Designing a minibinder against a COG4315 family predicted lipoprotein from Cytophagales

Target sequence: MGKTLYGFKNDKFNKNNYTNQNAAHDAVWPIYETDQIVVPSTLDKNNFGSITLFGKKQLTYKGWPLYYFDQDGNTRGANKGISFPRAGVWPVVNKDIAAAPQ

Starting binder, 72 residues: SINLSKKEVKETRNLFKKLGAKSAKEAIEKLYKLISKVLNKLVDDEEGWLKAMDLYAEIVLRIKIFDAMENQ

Here is the predicted structure of the unmutated complex.
Amino acid sequence: MGKTLYGFKNDKFNKNNYTNQNAAHDAVWPIYETDQIVVPSTLDKNNFGSITLFGKKQLTYKGWPLYYFDQDGNTRGANKGISFPRAGVWPVVNKDIAAAPQ
Amino acid sequence: SINLSKKEVKETRNLFKKLGAKSAKEAIEKLYKLISKVLNKLVDDEEGWLKAMDLYAEIVLRIKIFDAMENQ
């Protein structure tokens, strides 16, 4: 489909613990920014939310704040972030992911 | 507005020379490959790979600002 979306291992349900108003963090894992929640009809819209941080709205899925990875570029299906810095730190968010911890 | 200091511009140009990179994209890709090798050596050293990740992020930001300044 489109670009791969990631969660951050240390995030909590609807809580971004990564960006920390740090432009360097955004340069490598930009937030998935959205003006409003638009859900494809094939997905349960109750799984989507948004959080506001530093004047921007970030989409969440099952409580996971969503990010891109800079080195994936605009390449569909690229998933270089699954191993950077190491496996498990930035899991891919798919429709069947377990909800983010409280 | 985001700007690099004169020192940071000089450091970034020197980095491009050391990497043999002709563009910001090429520089960042080469850094990604280099830092990935470092990270593989730091698997059991969490303090080490956290520092390496933060350093990589800071350098990527500098290169992107440098590129934006030069490609206005």

The starting binder meets the target mainly through two helices. Helix 2 lays Y32, I35 and L39 against target F84 and its neighbours, while helix 3 runs from target P85 and R86 across to A23, A24, A27, V28 and D70. All structures and outcomes here are computed, not measured, and real binding may differ. Each step makes a substitution in the template, meaning the best design so far.

1. Binder E29, on helix 2, only grazes target Q71. Is the interaction likely to be reinforced by E29K? Prediction: no, likely undermined severely. No reliable bound arrangement emerges. The charge reversal may be responsible, but so slight a contact does not explain so large a loss.

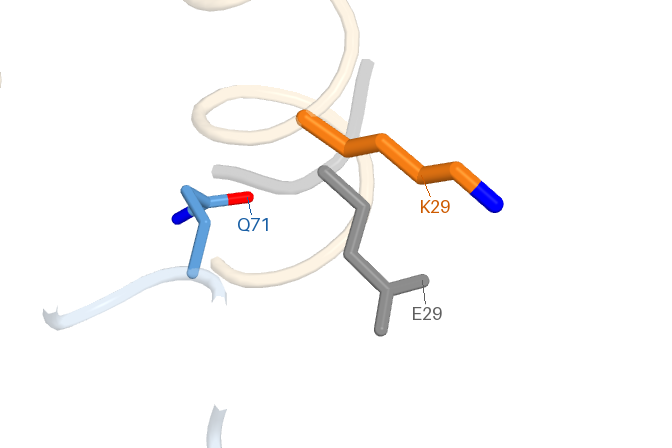
E29K beside target Q71, with the old side chain gray, the new one orange and the target blue. Each close-up shows one of several predicted models, with close polar atoms joined by dashes; only those that persist from model to model count as bonds in the text.

2. Binder L39, on helix 2, rests against target F84 and P85. Claim: the L39A variant is a better binder than the template. Agree or disagree? Prediction: agree, it is expected to bind better, and it becomes the template. Alanine keeps only P85, and binder L61 leaves target A27. However, binder Y32 gains a hydrogen bond to the target K80 backbone, binder E46 gains one to target N10, and binder M53 reaches target F8. The smaller side chain may let the helices settle more snugly.

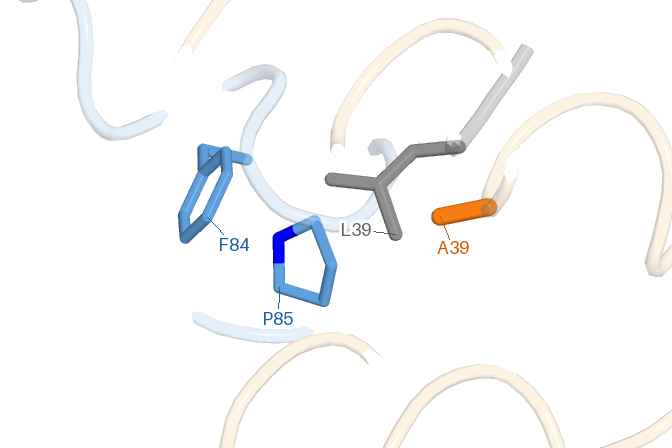
L39A with target F84 and P85.

3. Binder M53, on helix 3, nestles among target F8, Y18, P85 and W90. How does M53H rate as a modification to binding? Prediction: harmful, most likely. Histidine touches target Y18, F84 and P85 and hydrogen-bonds to W29, but gives up F8 and W90. A rigid polar ring probably fits this aromatic pocket less well than flexible methionine.

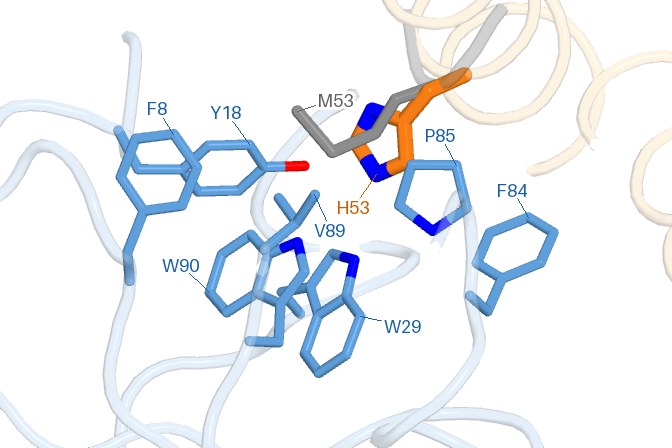
M53H with target F8, Y18, W29, P85 and W90.

4. Binder M53 still lies among those target rings. What is the consequence of M53K for target engagement? Prediction: probably far weaker engagement. The binder can no longer be placed with confidence. Lysine is long and flexible like methionine, so the likely problem is burying its charge in a nonpolar pocket.

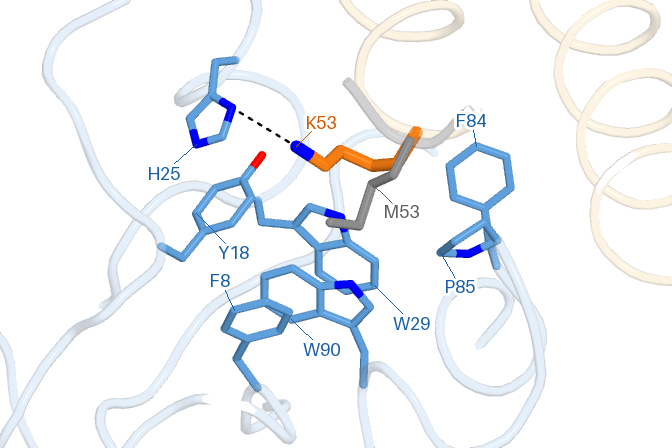
M53K with target F8, Y18, H25, P85 and W90.

5. Binder E58, on helix 3, brushes target N22 and A24. Is E58Q likely to reinforce the interaction? Prediction: no, likely left as is, and the template keeps E58. Glutamine makes the same faint contacts, suggesting that the charge matters little at this edge.

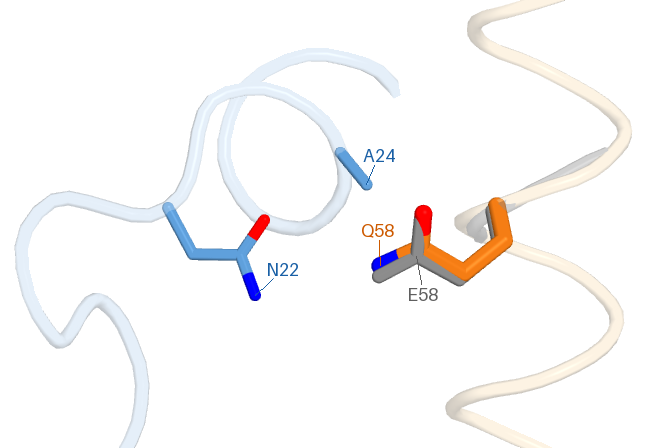
E58Q with target N22 and A24.

6. Binder A39 sits against target P85. Claim: A39E makes a better binder than the template. Agree or disagree? Prediction: disagree; modelled binding is far worse. No dependable complex forms. Glutamate presumably brings both bulk and charge to a close nonpolar contact that suits a methyl group.

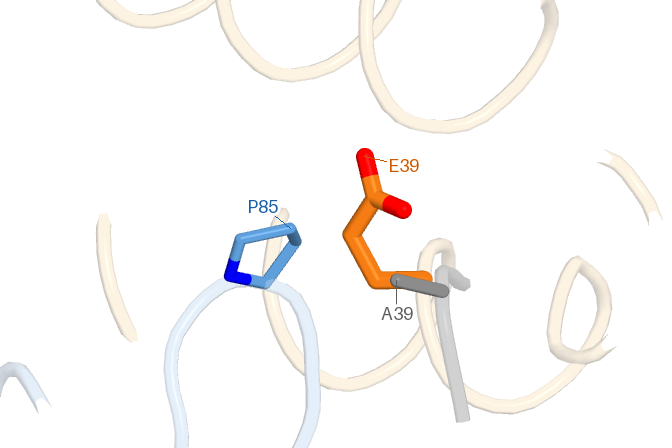
A39E with target P85.

7. Binder Y32, on helix 2, contacts target F69, Q71, K80 and F84 and hydrogen-bonds to the K80 backbone. How would you rate Y32V for binding? Prediction: harmful, most likely. Valine retains only Q71 and F84, and binder W49 slips off target P85. Valine seems too short to span this patch, and its side chain cannot form the hydrogen bond.

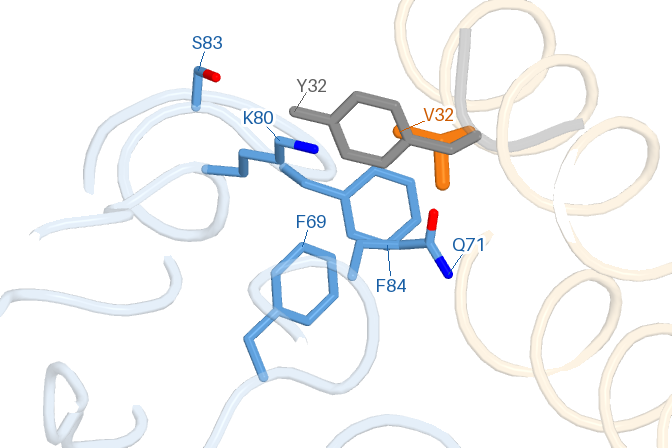
Y32V with target F69, Q71, K80, S83 and F84.

8. Binder L61, on helix 3, covers target A23 and A24. What does L61R do to engagement? Prediction: probably weaker engagement. Arginine keeps A24 alone. Nearby contacts shift, and binder E58 gains a hydrogen bond to target N22, but binder Y32 loses its bond to target K80 and binder M53 leaves target F8. The target's alanines probably suit leucine better, since they offer nothing to a charge.

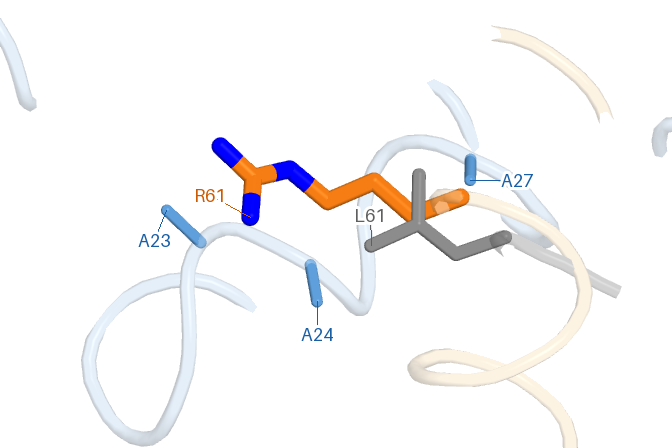
L61R with target A23, A24 and A27.

9. Return to binder Y32, which spans target F69, Q71, K80 and F84. Is the interaction likely to be reinforced by Y32D? Prediction: no, likely undermined badly. Aspartate touches only F84. Although binder A39 and V43 pick up target R86, binder M53 trades target F8, Y18 and W90 for F84. A short, charged residue here appears to unseat distant parts of the interface too.

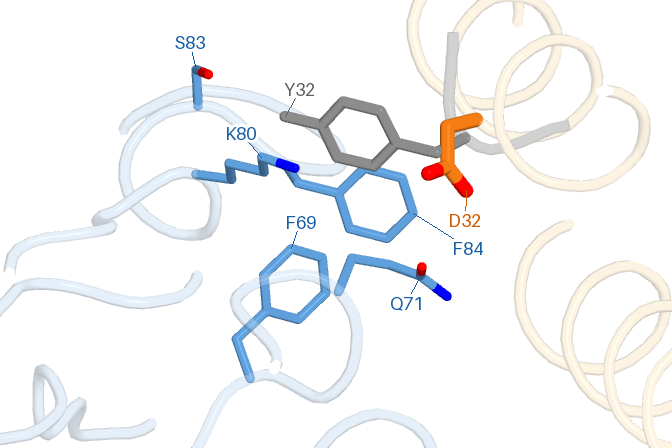
Y32D with target F69, Q71, K80, S83 and F84.

10. Binder K41, on helix 2, has no lasting contact with the target. Claim: K41E binds better than the template. Agree or disagree? Prediction: disagree; computed binding is about equal, so K41 stays. Glutamate also finds no steady partner, though binder A57 now touches target V28. The reversal is probably tolerated because it lies outside the interface.

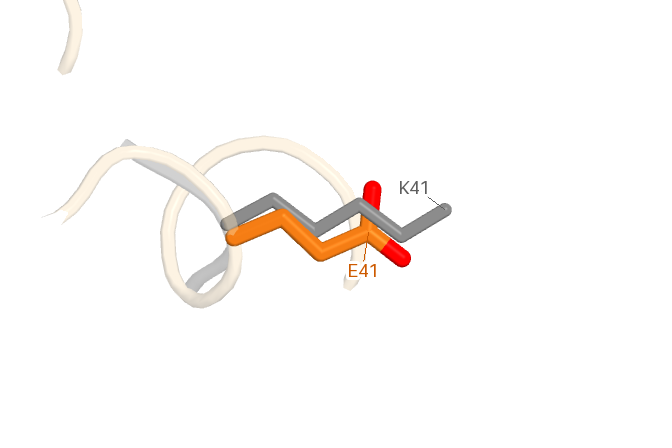
K41E, with no target residue near enough to draw.

11. Binder V43, in the loop between helices 2 and 3, now only skims target R86. How does V43W rate as a modification? Prediction: neutral, most likely, and it is not carried forward. Tryptophan engages R86 just as lightly, so its extra surface apparently goes unused.

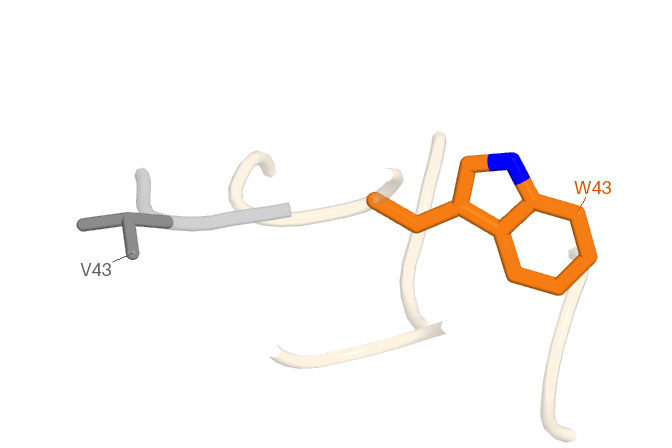
V43W, with the old binder laid onto the new pose and no target residue near enough to draw.

12. Binder K64, on helix 3, forms a salt bridge with target D70. What follows from K64Y for engagement? Prediction: probably no change, and K64 remains. Tyrosine leans on D70 and hydrogen-bonds to it, while binder L50 reaches target F8. These gains may roughly repay the lost salt bridge.

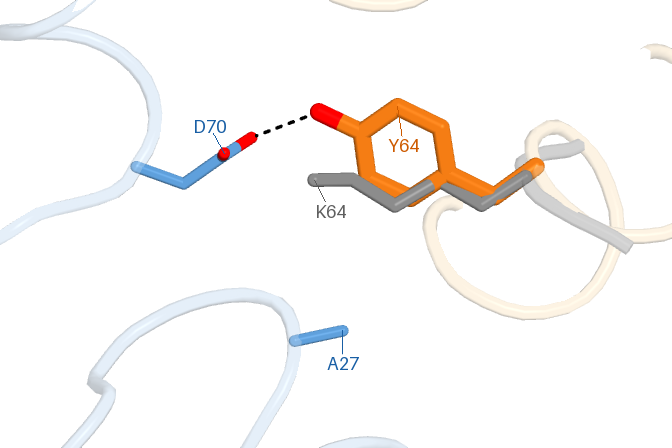
K64Y with target A27 and D70.

13. The ring of binder Y32 meets target F69, Q71, K80 and F84, and its hydroxyl bonds to the K80 backbone. Is Y32W likely to reinforce the interaction? Prediction: no, likely undermined. Tryptophan touches the same residues but lacks the hydrogen bond. That suggests the hydroxyl matters, although the larger ring may also fit less well.

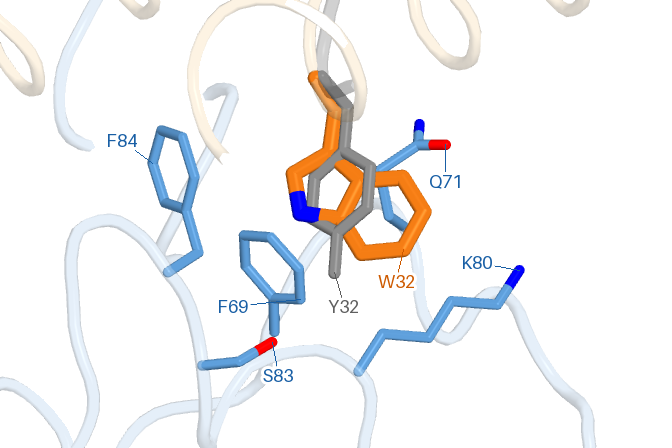
Y32W with target F69, Q71, K80, S83 and F84.

14. Binder V43 has only its glancing contact with target R86. Claim: V43A is a better binder than the template. Agree or disagree? Prediction: disagree; it is expected to be about equal, and V43 stays. Alanine makes a backbone hydrogen bond to R86 without evident benefit. Since tryptophan also changes little, side-chain size seems unimportant here.

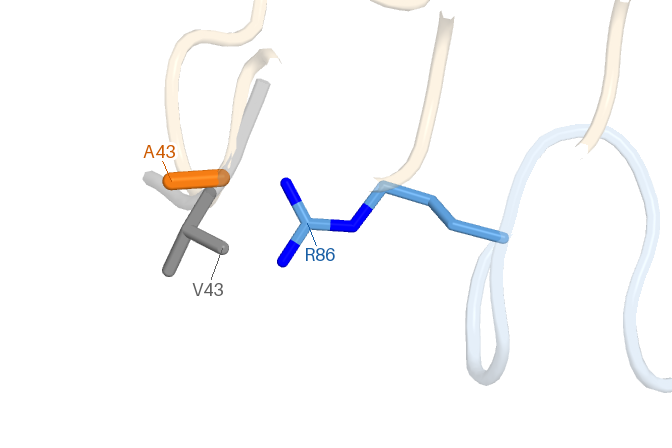
V43A with target R86.

15. Binder M53 occupies the pocket lined by target F8, Y18, P85 and W90. How would you rate M53I? Prediction: very harmful, most likely. Isoleucine holds Y18 and P85 but misses F8 and W90. Being nonpolar is apparently not enough, and the pocket seems to need methionine's unbranched reach.

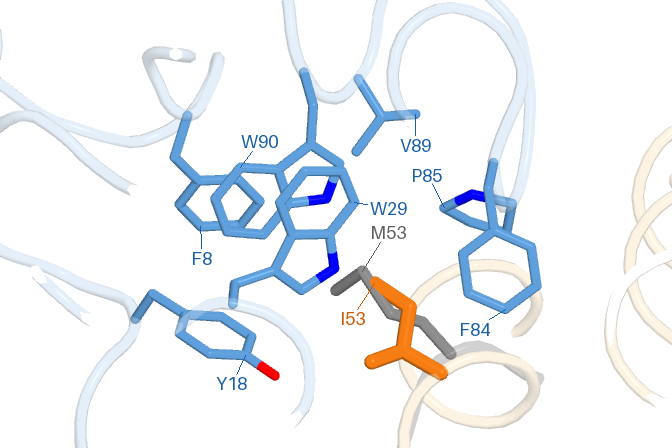
M53I with target F8, Y18, W29, P85 and W90.

16. Binder S36, on helix 2, scarcely reaches target F84 and P85. What is the consequence of S36I for engagement? Prediction: probably stronger engagement, and the substitution joins L39A in the template. Isoleucine presses against target S83 and F84, and binder I28 now meets target Q71. The larger nonpolar side chain plausibly fills space that serine leaves open.

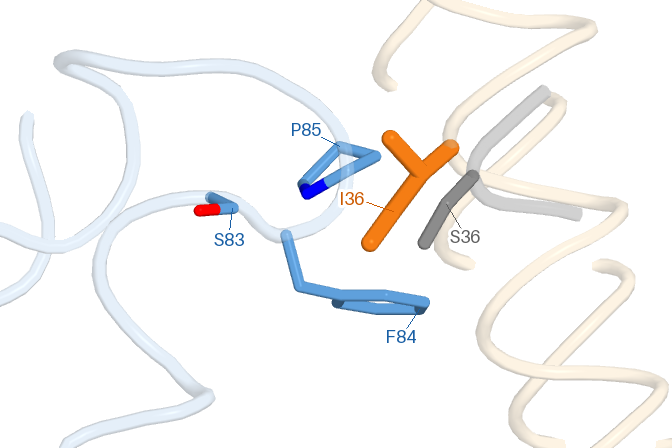
S36I with target S83, F84 and P85.

17. In this template, binder L61 still lies over target A23 and A24. Is the interaction likely to be reinforced by L61E? Prediction: no, likely undermined. Glutamate keeps only A24. Binder Y56 gains a hydrogen bond to target Q71, but binder I28, M53 and V60 lose target Q71, F8 and V28, respectively. As arginine also fares worse, this spot seems to disfavor either charge.

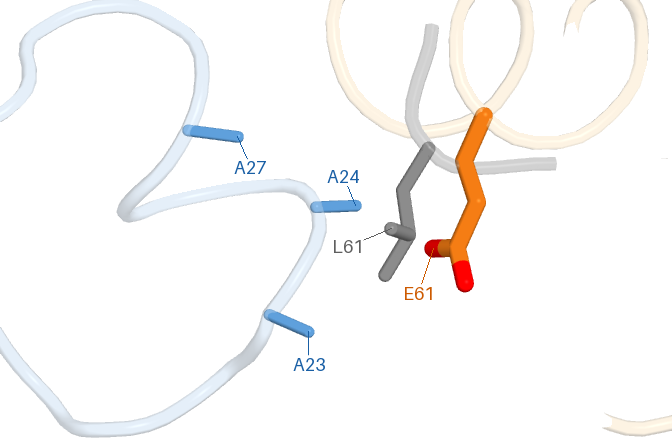
L61E with target A23, A24 and A27.

18. Binder A39 remains tucked against target P85. Claim: A39D binds better than the template. Agree or disagree? Prediction: disagree; modelled binding is far worse. No trustworthy placement is found. Aspartate is shorter than glutamate, yet it too probably forces a poorly hydrated charge against the proline ring.

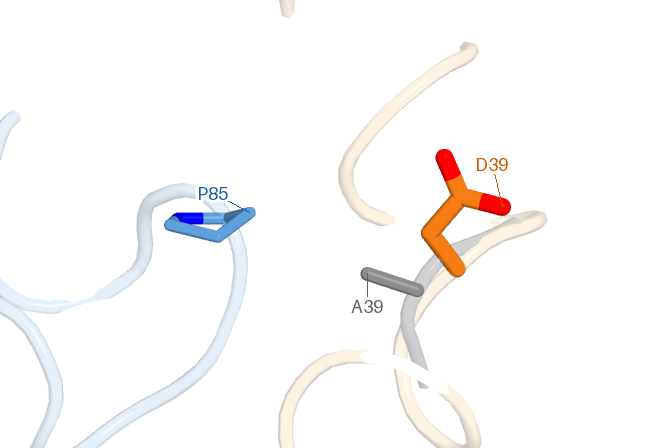
A39D with target P85, the variant laid onto the earlier design's pose.

The best design overall carries L39A and S36I. It is predicted to bind better than the starting design, and its interface is modelled with confidence.

Final sequence: SINLSKKEVKETRNLFKKLGAKSAKEAIEKLYKLIIKVANKLVDDEEGWLKAMDLYAEIVLRIKIFDAMENQ

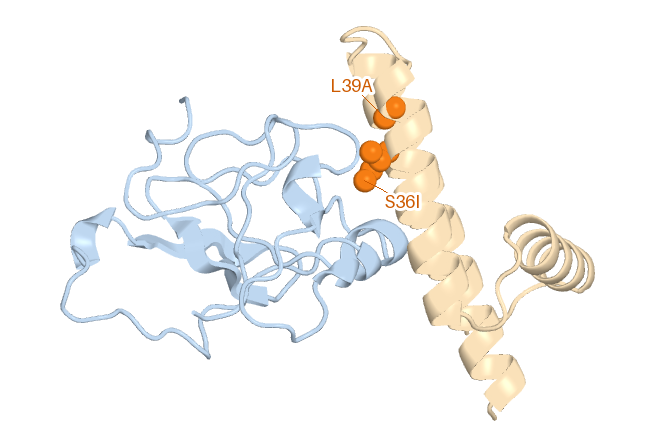
The whole final complex, with the target pale blue, the binder pale orange and the L39A and S36I side chains as orange spheres.

What, then, does this target want? The predictions favor a closely fitted nonpolar surface around target F84 and P85. On binder helix 2, that means tyrosine at 32 for its ring and its hydrogen bond, isoleucine at 36 to fill space, and a small alanine at 39. On helix 3, they favor methionine at 53 to reach into the aromatic pocket and leucine at 61 to cover the target's alanines, while either lysine or tyrosine at 64 can partner target D70. Binder I35, W49, Y56, A57 and V60 add further contacts, though no substitution tests them.

The predictions argue against acidic residues at binder positions 32 and 39, lysine at 29 or 53, and either charge at 61. They also disfavor seemingly conservative swaps such as Y32W and M53I. The substitutions tried at peripheral binder positions 41, 43 and 58 make little predicted difference.